The target is protein Hcp1 from Pseudomonas aeruginosa.

Target sequence: MAVDMFIKIGDVKGESKDKTHAEEIDVLAWSWGMSQSGSMHMGGGGGAGKVNVQDLSFTKYIDKSTPNLMMACSSGKHYPQAKLTIRKAGGENQVEYLIITLKEVLVSSVSTGGSGGEDRLTENVTLNFAQVQVDYQPQKADGAKDGGPVKYGWNIRQNVQA

Starting minibinder sequence: HSYYYEYQQARRREQQLLRQLVQLMRQDNQALRQDGGSRRDRRRIRRLRDQIHRTAQRAGRQKERVREFERRFQ

Computed backbone of the complex, before any changes:
Amino acid sequence: MAVDMFIKIGDVKGESKDKTHAEEIDVLAWSWGMSQSGSMHMGGGGGAGKVNVQDLSFTKYIDKSTPNLMMACSSGKHYPQAKLTIRKAGGENQVEYLIITLKEVLVSSVSTGGSGGEDRLTENVTLNFAQVQVDYQPQKADGAKDGGPVKYGWNIRQNVQA
Amino acid sequence: HSYYYEYQQARRREQQLLRQLVQLMRQDNQALRQDGGSRRDRRRIRRLRDQIHRTAQRAGRQKERVREFERRFQ
């Protein structure tokens, strides 16, 4: 009972039955990262580089969102926003403690597959995006919110804080 | 013999598979960044995607087993 995870991609409907995230896409796993190309070993002082931001990857069950995401990937459709929400499962404080918001979103890959022995099949989806915002809500020992959220935002296309 | 033992085993297996899935997804992201378009690069990505699919399906199966136990405990 660790976390519940949902992603909302534009107006695409998934099959989540959650009370507050109904018809969003249930997320089984996700991965994302970034690296800095700059180096502190440049002669005469450190040189700043550009951040390299990975596409956001997530795994979901095949559901009614699947054909829409396949069409978006095929056509190059852009969604104005996608939001990944991470919430503590169960208990008295179901705080949405990590929220990743993506702007100007492209479905960069859909990888679907399975075997005949499985009840629910899965697929992996990656999203490319022009801007990202991360909101982290610190929590007290009892699970209640500890102050306001800590925020990060970056405009990747313009290489500036967002 | 007990339901509780089976529940604990299902939870442990779910956690193991989810950790494995995330690691494969990280490897997949790295492979995409390093992709030079060669046949070898495409085979590497295909193999990672196959592993991701198999691992995700197994993790999903264990997750459903864990939820079934939890429903019985409610």

All structures and binding outcomes described here are computed, and none has been measured.

Variant 1 takes the starting design as its template and introduces p.Leu18Ile in binder helix 1, where Leu18 only grazes target Leu28. The substitution is predicted to be neutral with respect to affinity. Ile18 brushes target Leu28 and Ala29, so one marginal hydrophobic contact seems to replace another. The template, meaning the best design so far, is unchanged.

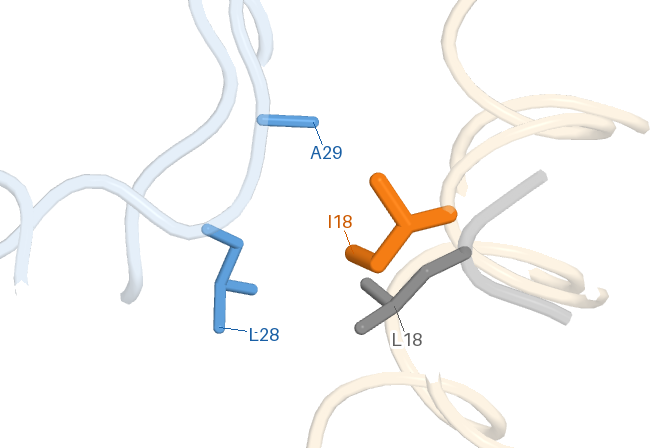
Binder mutation p.Leu18Ile, with the old side chain in gray, the new one in orange, and target Leu28 and Ala29 in blue. In every panel, a dashed line is a polar contact in that particular model; a bond that most other predictions lack is treated as absent in the text.

Variant 2 combines p.Leu18Gln with p.Gly60Ala in helix 2. Both original residues lightly touch target Leu28, and Gly60 also grazes target Tyr61. The pair leaves predicted affinity about where it was. Gln18 hydrogen-bonds to the Leu28 backbone and Ala60 rests against Tyr61, but binder Leu21 loses its packing with target Thr59, and binder Arg61 its salt bridge to target Glu118. Gains and losses may cancel. Neither mutation is kept.

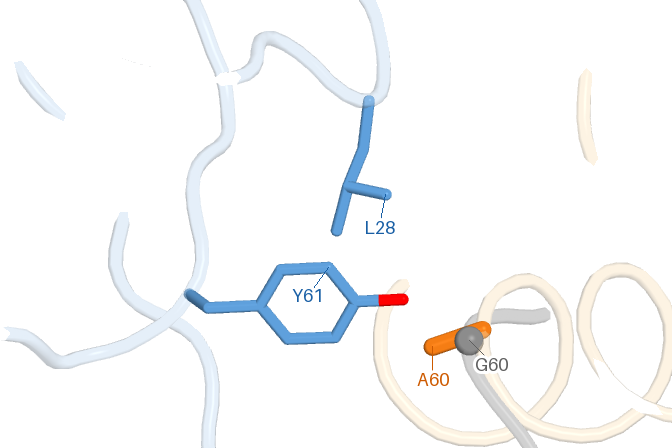
Binder mutation p.Gly60Ala beside target Leu28 and Tyr61.

Variant 3 carries p.Leu32Met in helix 1 and p.Arg49Gln in helix 2. Leu32 has no stable target contact, while Arg49 lies against target Ser111. According to the prediction, these mutations make the binder better at holding the target. Gln49 keeps the packing and adds a hydrogen bond to Ser111, and Met32 just reaches target Ser109 and Thr126. An amide plausibly suits the small serine hydroxyl, although this variant cannot divide the credit between the two mutations. It becomes the template.

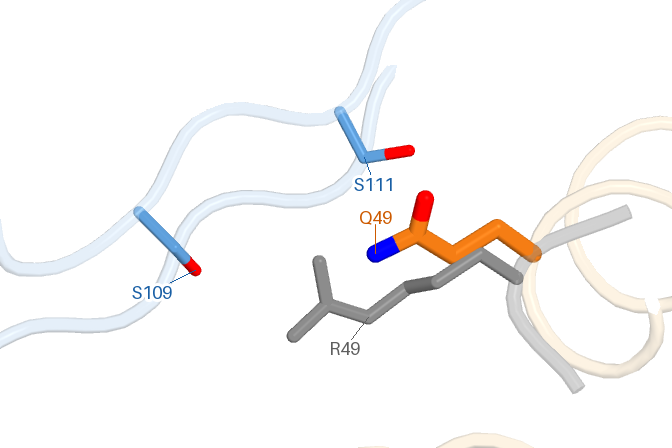
Binder mutation p.Arg49Gln with target Ser109 and Ser111.

Variant 4 introduces p.Met25Leu and p.Gln57Tyr. From helix 1, Met25 spreads across the target's strands at Ala29, Trp30, Ser31, Ser57, Phe58 and Thr59. From helix 2, Gln57 hydrogen-bonds to the backbone of target Gly113 and leans on target Glu118. The consequence is that modelled binding worsens. Leu25 retains only Ala29 and Trp30, and Tyr57 keeps Glu118 but drops the hydrogen bond. A shorter, branched leucine probably cannot cover the surface that flexible methionine does, though the tyrosine may contribute. The template stands.

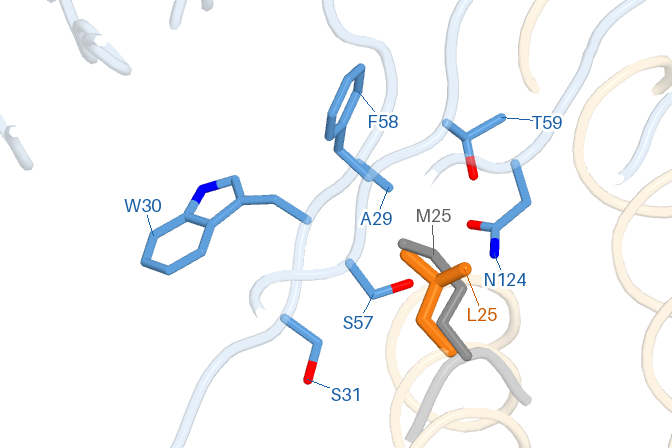
Binder mutation p.Met25Leu over target Ala29 to Ser31 and Ser57 to Thr59.

Variant 5 pairs p.Arg67Lys with p.Glu68Asp in helix 2. Arg67 forms a salt bridge with target Asp4, and Glu68 has no regular partner on the target. The computed effect on binding is neutral. Neither new residue holds a target contact, while binder Arg33 gains a salt bridge to target Asp55. Either the Asp4 bridge is worth little or the new one compensates. The pair is not adopted.

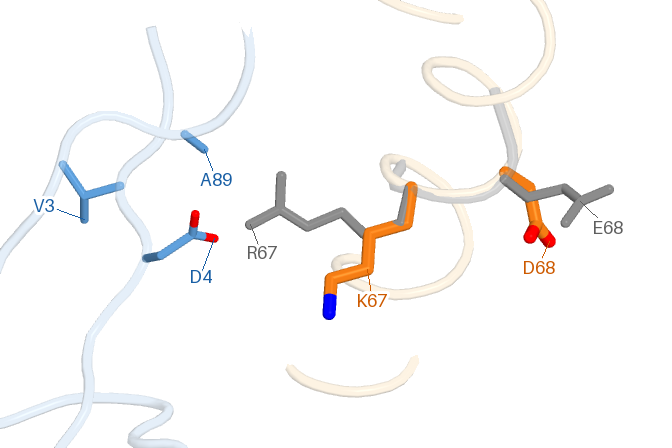
Binder mutations p.Arg67Lys and p.Glu68Asp with target Val3, Asp4 and Ala89.

Variant 6 makes p.Glu14Tyr in helix 1 and p.Ala59Leu in helix 2, at positions with no consistent target contact. The substitutions are predicted to enhance affinity. Tyr14 settles against target Ala2, Leu59 against target Leu28, and the unchanged binder Leu18 now packs with target Ala29. The larger side chains appear to reach nonpolar surface that was previously left uncovered. Both mutations enter the template.

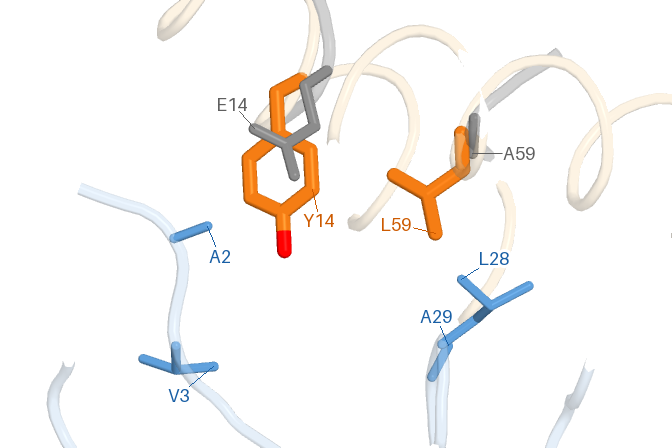
Binder mutations p.Glu14Tyr and p.Ala59Leu with target Ala2, Val3, Leu28 and Ala29.

Variant 7 carries p.His53Leu and p.Arg67Tyr. His53, in helix 2, hydrogen-bonds to target Ser111 and lies along Ser111, Thr112 and Gly113, while Arg67 pairs with target Asp4. Together the mutations lower predicted affinity. Leu53 preserves the packing, extends it to target Glu123 and makes a backbone hydrogen bond to target Thr122, but the bond to Ser111 is gone. Tyr67 touches target Ala2 and Ala89 and hydrogen-bonds to Asp4. Since variant 5 tolerates losing the Asp4 salt bridge, the missing histidine hydrogen bond is the likelier cause. Both are discarded.

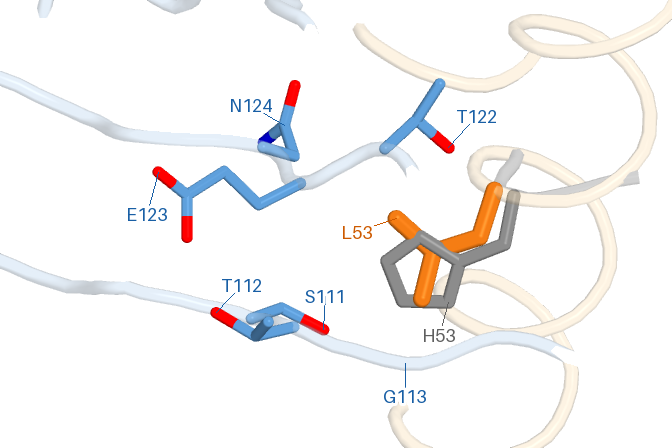
Binder mutation p.His53Leu with target Ser111 to Gly113 and Thr122 to Asn124.

Variant 8 combines p.Met25Gln and p.Glu70Met. Met25 covers the target patch around Trp30 and Phe58, and Glu70, in helix 2, hydrogen-bonds to the backbone of target Ala2. The prediction has this binder holding the target less well. Gln25 makes hydrogen bonds to target Ala29, Ser31, Thr59 and Asn124, yet no longer packs against Ala29, Phe58 or Thr59. Met70 rests on target Met1. Burying an amide costs it its bonds to water, so the new polar contacts may not repay the lost packing, though the change at position 70 could also matter. The template is retained.

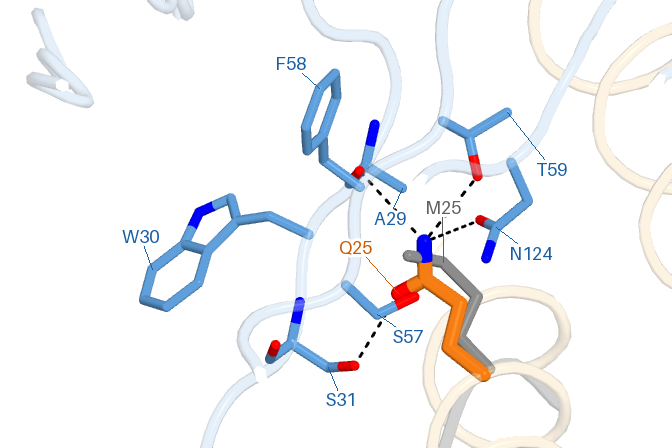
Binder mutation p.Met25Gln among target residues including Ala29, Ser31, Phe58, Thr59 and Asn124.

Variant 9 makes only p.Asn29Leu in helix 1, where Asn29 hydrogen-bonds to the backbone of target Asp55. With this mutation, modelled binding improves. Leu29 packs against Asp55, and binder Arg26 gains a hydrogen bond to target Ser31, while binder Met25 gives up target Ser31 and Thr59. Leucine favors a helix more than asparagine does and is easier to bury, which may outweigh the lost backbone bond. This variant becomes the template.

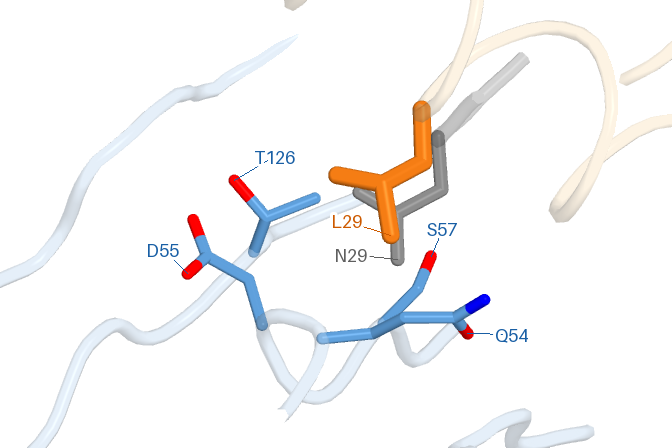
Binder mutation p.Asn29Leu with target Gln54, Asp55, Ser57 and Thr126.

Variant 10 introduces p.Met32Leu and p.Leu59Ala, both returns to the starting residue. In the template, Met32 sits against target Ser109 and Leu59 against target Leu28. The predicted effect on binding is strongly detrimental. Leu32 scarcely reaches Ser109, Ala59 has no lasting contact, and binder Leu18, His53 and Gln57 lose contacts with target Ala29, Glu123 and Arg120, respectively. Shortening both side chains seems to loosen the interface well beyond the mutated sites. Neither reversion is kept.

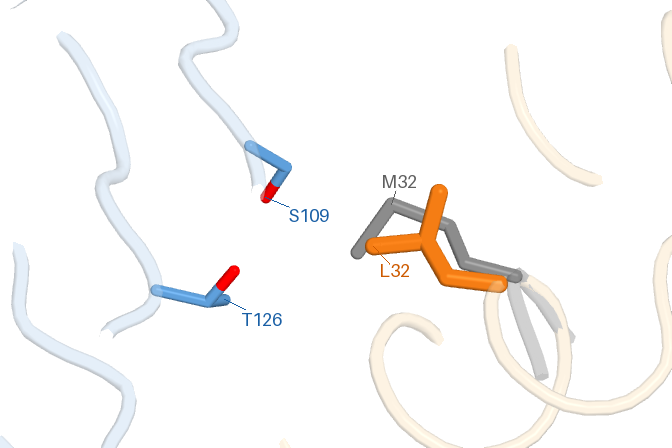
Binder mutation p.Met32Leu with target Ser109 and Thr126.

Variant 11 makes the single reversion p.Gln49Arg. Gln49 both packs against target Ser111 and hydrogen-bonds to it. The substitution reduces computed affinity. Arg49 keeps the packing without the hydrogen bond, and new contacts elsewhere, such as binder Arg54 on target Ser115, do not make up the difference. This isolates a contribution from Gln49, probably through its bond to the serine. The template keeps glutamine.

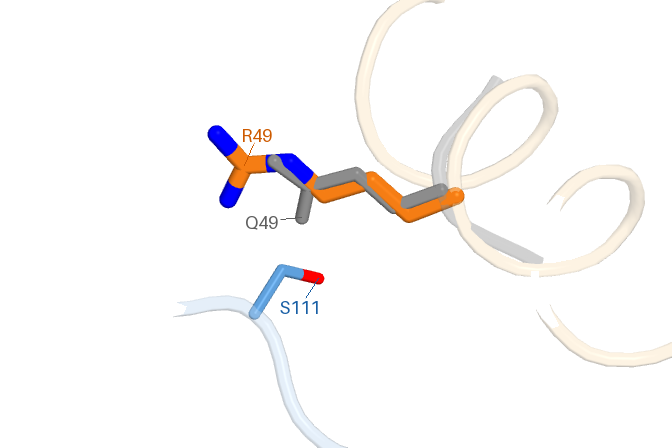
Binder mutation p.Gln49Arg beside target Ser111.

Variant 12 pairs p.Gln57Arg with p.Arg67Lys. In this template Gln57 leans on target Glu118 and hydrogen-bonds to the backbone of target Arg120, while Arg67 bridges to target Asp4. These changes are expected to lower affinity. Arg57 stays against Glu118 without forming a salt bridge and bonds to target Ser115 instead of Arg120. Lys67 touches target Met1, and binder Leu59 comes off target Leu28. Because Lys67 is tolerated in variant 5, suspicion falls on Arg57, whose length may shift the helix. The template does not change.

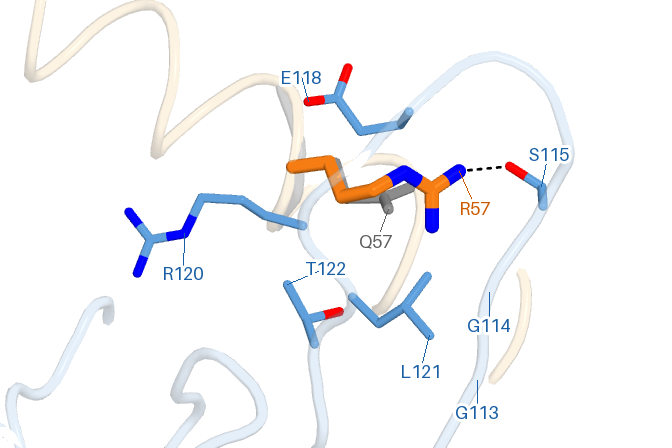
Binder mutation p.Gln57Arg with target residues including Ser115, Glu118 and Arg120.

Variant 13 carries p.Gln49His and p.Gln57Tyr, replacing the glutamine that bonds to target Ser111 and the one that contacts target Glu118 and Arg120. According to the prediction, the binder is no better or worse at holding the target. His49 reproduces both the packing and the hydrogen bond at Ser111, which supports the idea that this bond matters. Tyr57 rests on Glu118 and bonds to target Asp119. Its tolerance here suggests that Leu25 is the main liability in variant 4. Neither mutation is carried forward.

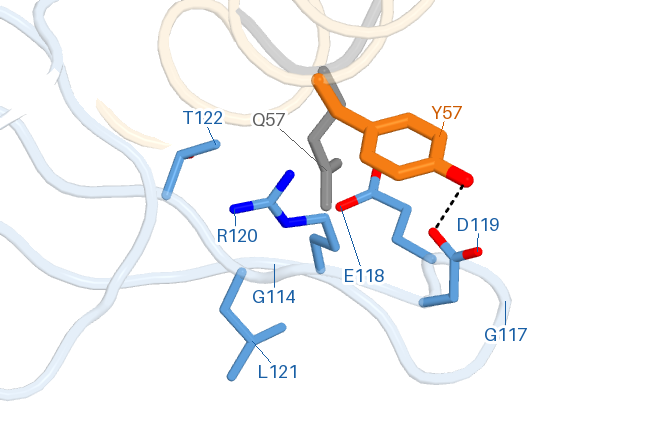
Binder mutation p.Gln57Tyr with target residues including Glu118, Asp119 and Arg120.

Variant 14 makes p.Gln74Lys at the binder's C terminus, where Gln74 only skims target Gly90. Modelled binding holds at about the same level. Lys74 finds no stable partner, as might be expected of a loose chain end that contributes little with either residue. The template stays as it is.

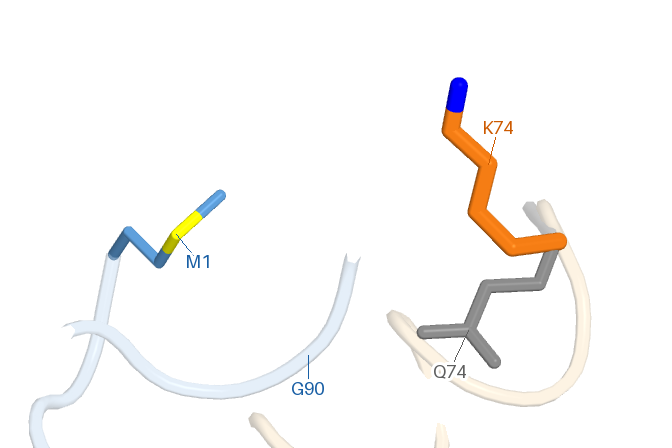
Binder mutation p.Gln74Lys with target Met1 and Gly90.

Variant 15 combines p.Leu59Ile and p.Arg67Trp. Leu59 packs with target Leu28, and Arg67 pairs with target Asp4. The computed effect on binding is a large loss. Ile59 fails to maintain the Leu28 contact, while Trp67 lies against target Met1 and Ala89. As in variant 10, binder Leu18 loses target Ala29 and binder Gln57 loses its bond to target Arg120. Isoleucine branches closer to the backbone and may lack the shape to reach Leu28, though the bulky tryptophan could share the blame. Both are dropped.

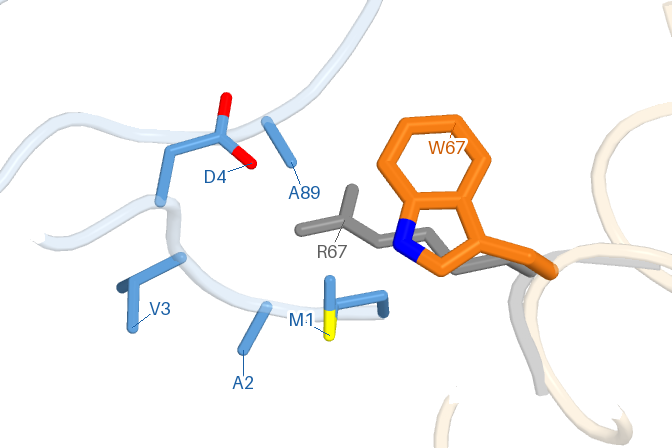
Binder mutation p.Arg67Trp with target Met1 to Asp4 and Ala89.

Variant 16 introduces p.Met25Thr and p.Gln57Arg. Met25 currently covers target Ala29, Trp30, Ser57 and Phe58, and Gln57 contacts target Glu118 and the Arg120 backbone. The substitutions are predicted to reduce affinity sharply. Thr25 offers just a hydrogen bond to target Ser31, which binder Arg26 no longer bonds to, and Arg57 keeps only the Glu118 packing. The drop exceeds that of variant 12, which also has Arg57, so stripping the methionine from its patch probably accounts for much of it. The template is unchanged.

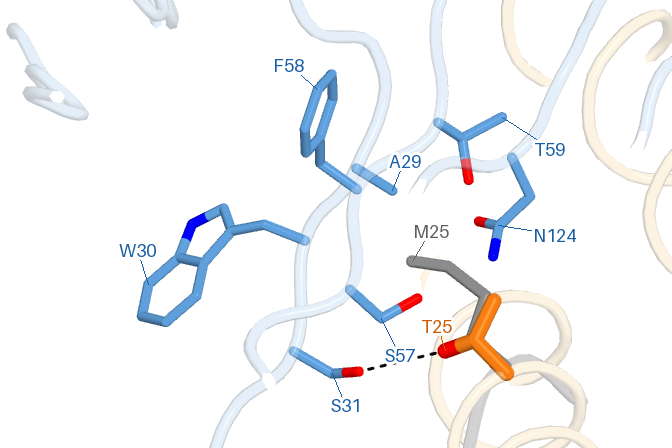
Binder mutation p.Met25Thr over target residues including Ala29, Trp30, Ser31, Ser57 and Phe58.

Variant 17 pairs p.Arg54Ala with p.Leu59Ala in helix 2. Arg54 has no persistent target contact, and Leu59 rests on target Leu28. The pair lowers modelled affinity. Neither alanine engages the target, and binder Leu18, His53 and Gln57 lose the same contacts as in variant 10. This recurring pattern suggests that Leu59 helps seat both helices. The larger drop in variant 10 hints that Met32 contributes as well. Neither alanine is adopted.

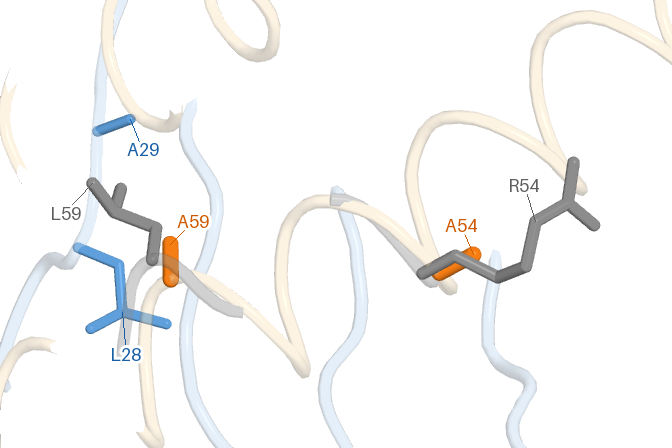
Binder mutations p.Leu59Ala and p.Arg54Ala with target Leu28 and Ala29.

Variant 18 carries p.Val22Asn and p.Gly60Tyr. Val22, in helix 1, lightly touches target Trp30 and Ser31, and Gly60 grazes target Leu28 and Tyr61. The prediction makes this binder far worse at holding the target. Asn22 remains a marginal contact, while Tyr60 presses against target Tyr61 and Arg120. Binder Arg26 loses its bond to Ser31, and binder Met32 and His53 lose their packing with target Ser109 and Ser111, respectively. Position 60 accepts alanine in variant 2, but a large ring may wedge the surfaces apart, and asparagine may also weaken helix 1. The template stands.

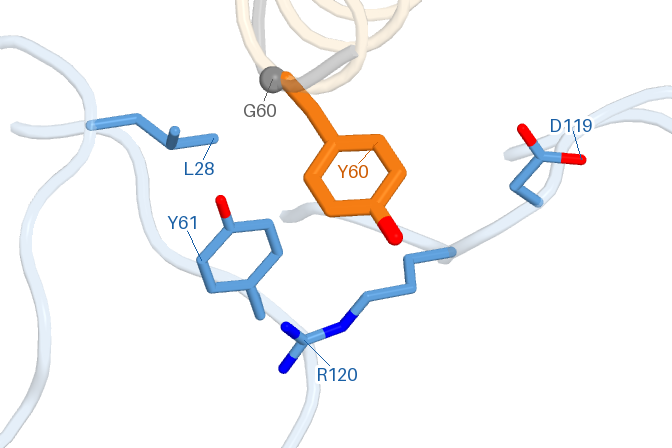
Binder mutation p.Gly60Tyr with target Leu28, Tyr61, Asp119 and Arg120.

Variant 19 makes only p.Arg67Val, replacing the salt-bridge partner of target Asp4. Predicted binding holds steady. Val67 has no enduring target contact, while binder Arg11 picks up target Met1 and binder Met25 regains target Ser31 and Thr59. In agreement with variant 5, the salt bridge appears dispensable, perhaps because water competes well for these charges. The mutation is not kept.

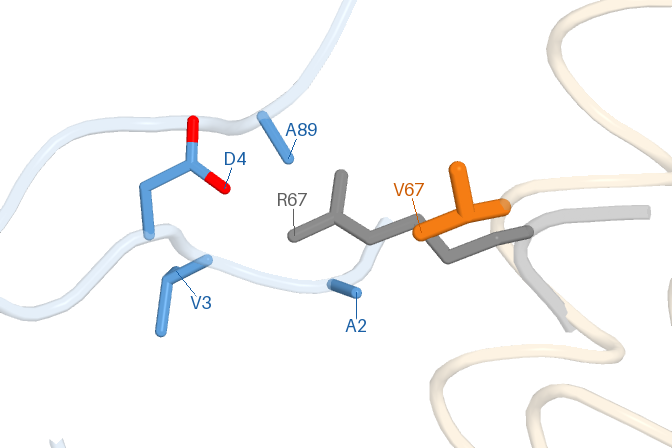
Binder mutation p.Arg67Val with target Ala2, Val3, Asp4 and Ala89.

The best design overall is variant 9, which carries p.Glu14Tyr, p.Asn29Leu, p.Leu32Met, p.Arg49Gln and p.Ala59Leu. It is predicted to bind far better than the starting design, and its interface is modelled with confidence.

Final minibinder sequence: HSYYYEYQQARRRYQQLLRQLVQLMRQDLQAMRQDGGSRRDRRRIRRLQDQIHRTAQRLGRQKERVREFERRFQ

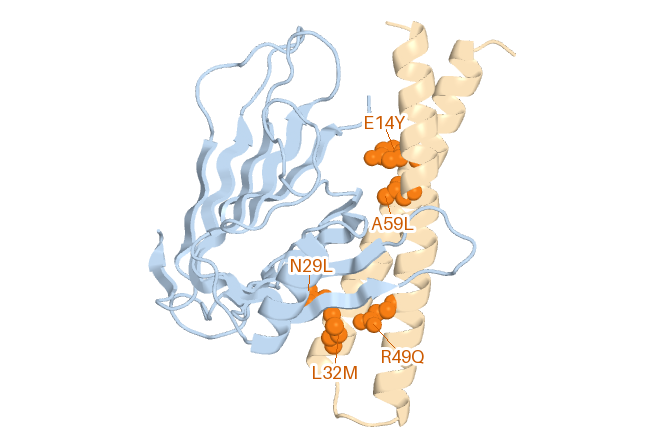
The whole final complex, with the target in pale blue, the binder in pale orange and the side chains that differ from the start as orange spheres.

Against Hcp1, the predictions favor a binder whose two helices lay well-fitted nonpolar side chains across the target's strands. The strongest indications, although they come from paired mutations, are for binder Met25 over target Ala29, Trp30, Ser57 and Phe58, and for binder Leu59 on target Leu28. Binder Leu29 against target Asp55 improves predicted binding by itself. Binder Met32 on target Ser109 and binder Tyr14 on target Ala2 belong to favorable pairs, with their individual shares less certain.

At target Ser111, the predictions favor hydrogen-bonding partners: glutamine, or apparently histidine, at binder position 49, and probably histidine at 53. Binder position 57, facing the target loop around Glu118, takes glutamine and seems to tolerate tyrosine, while position 60 appears best kept small. Binder positions 18, 68 and 74 accept the changes tried, and 67 accepts lysine or valine, though aromatic residues there occur only in variants with weaker predicted binding.

The predictions argue against shorter or polar replacements for binder Met25, alanine or isoleucine at 59, arginine at 49 or 57, leucine at 53, and tyrosine at 60 combined with asparagine at 22. New contacts generally bring no predicted benefit when they cost the binder its packing around target Leu28 to Trp30 or its hydrogen bonds to target Ser111.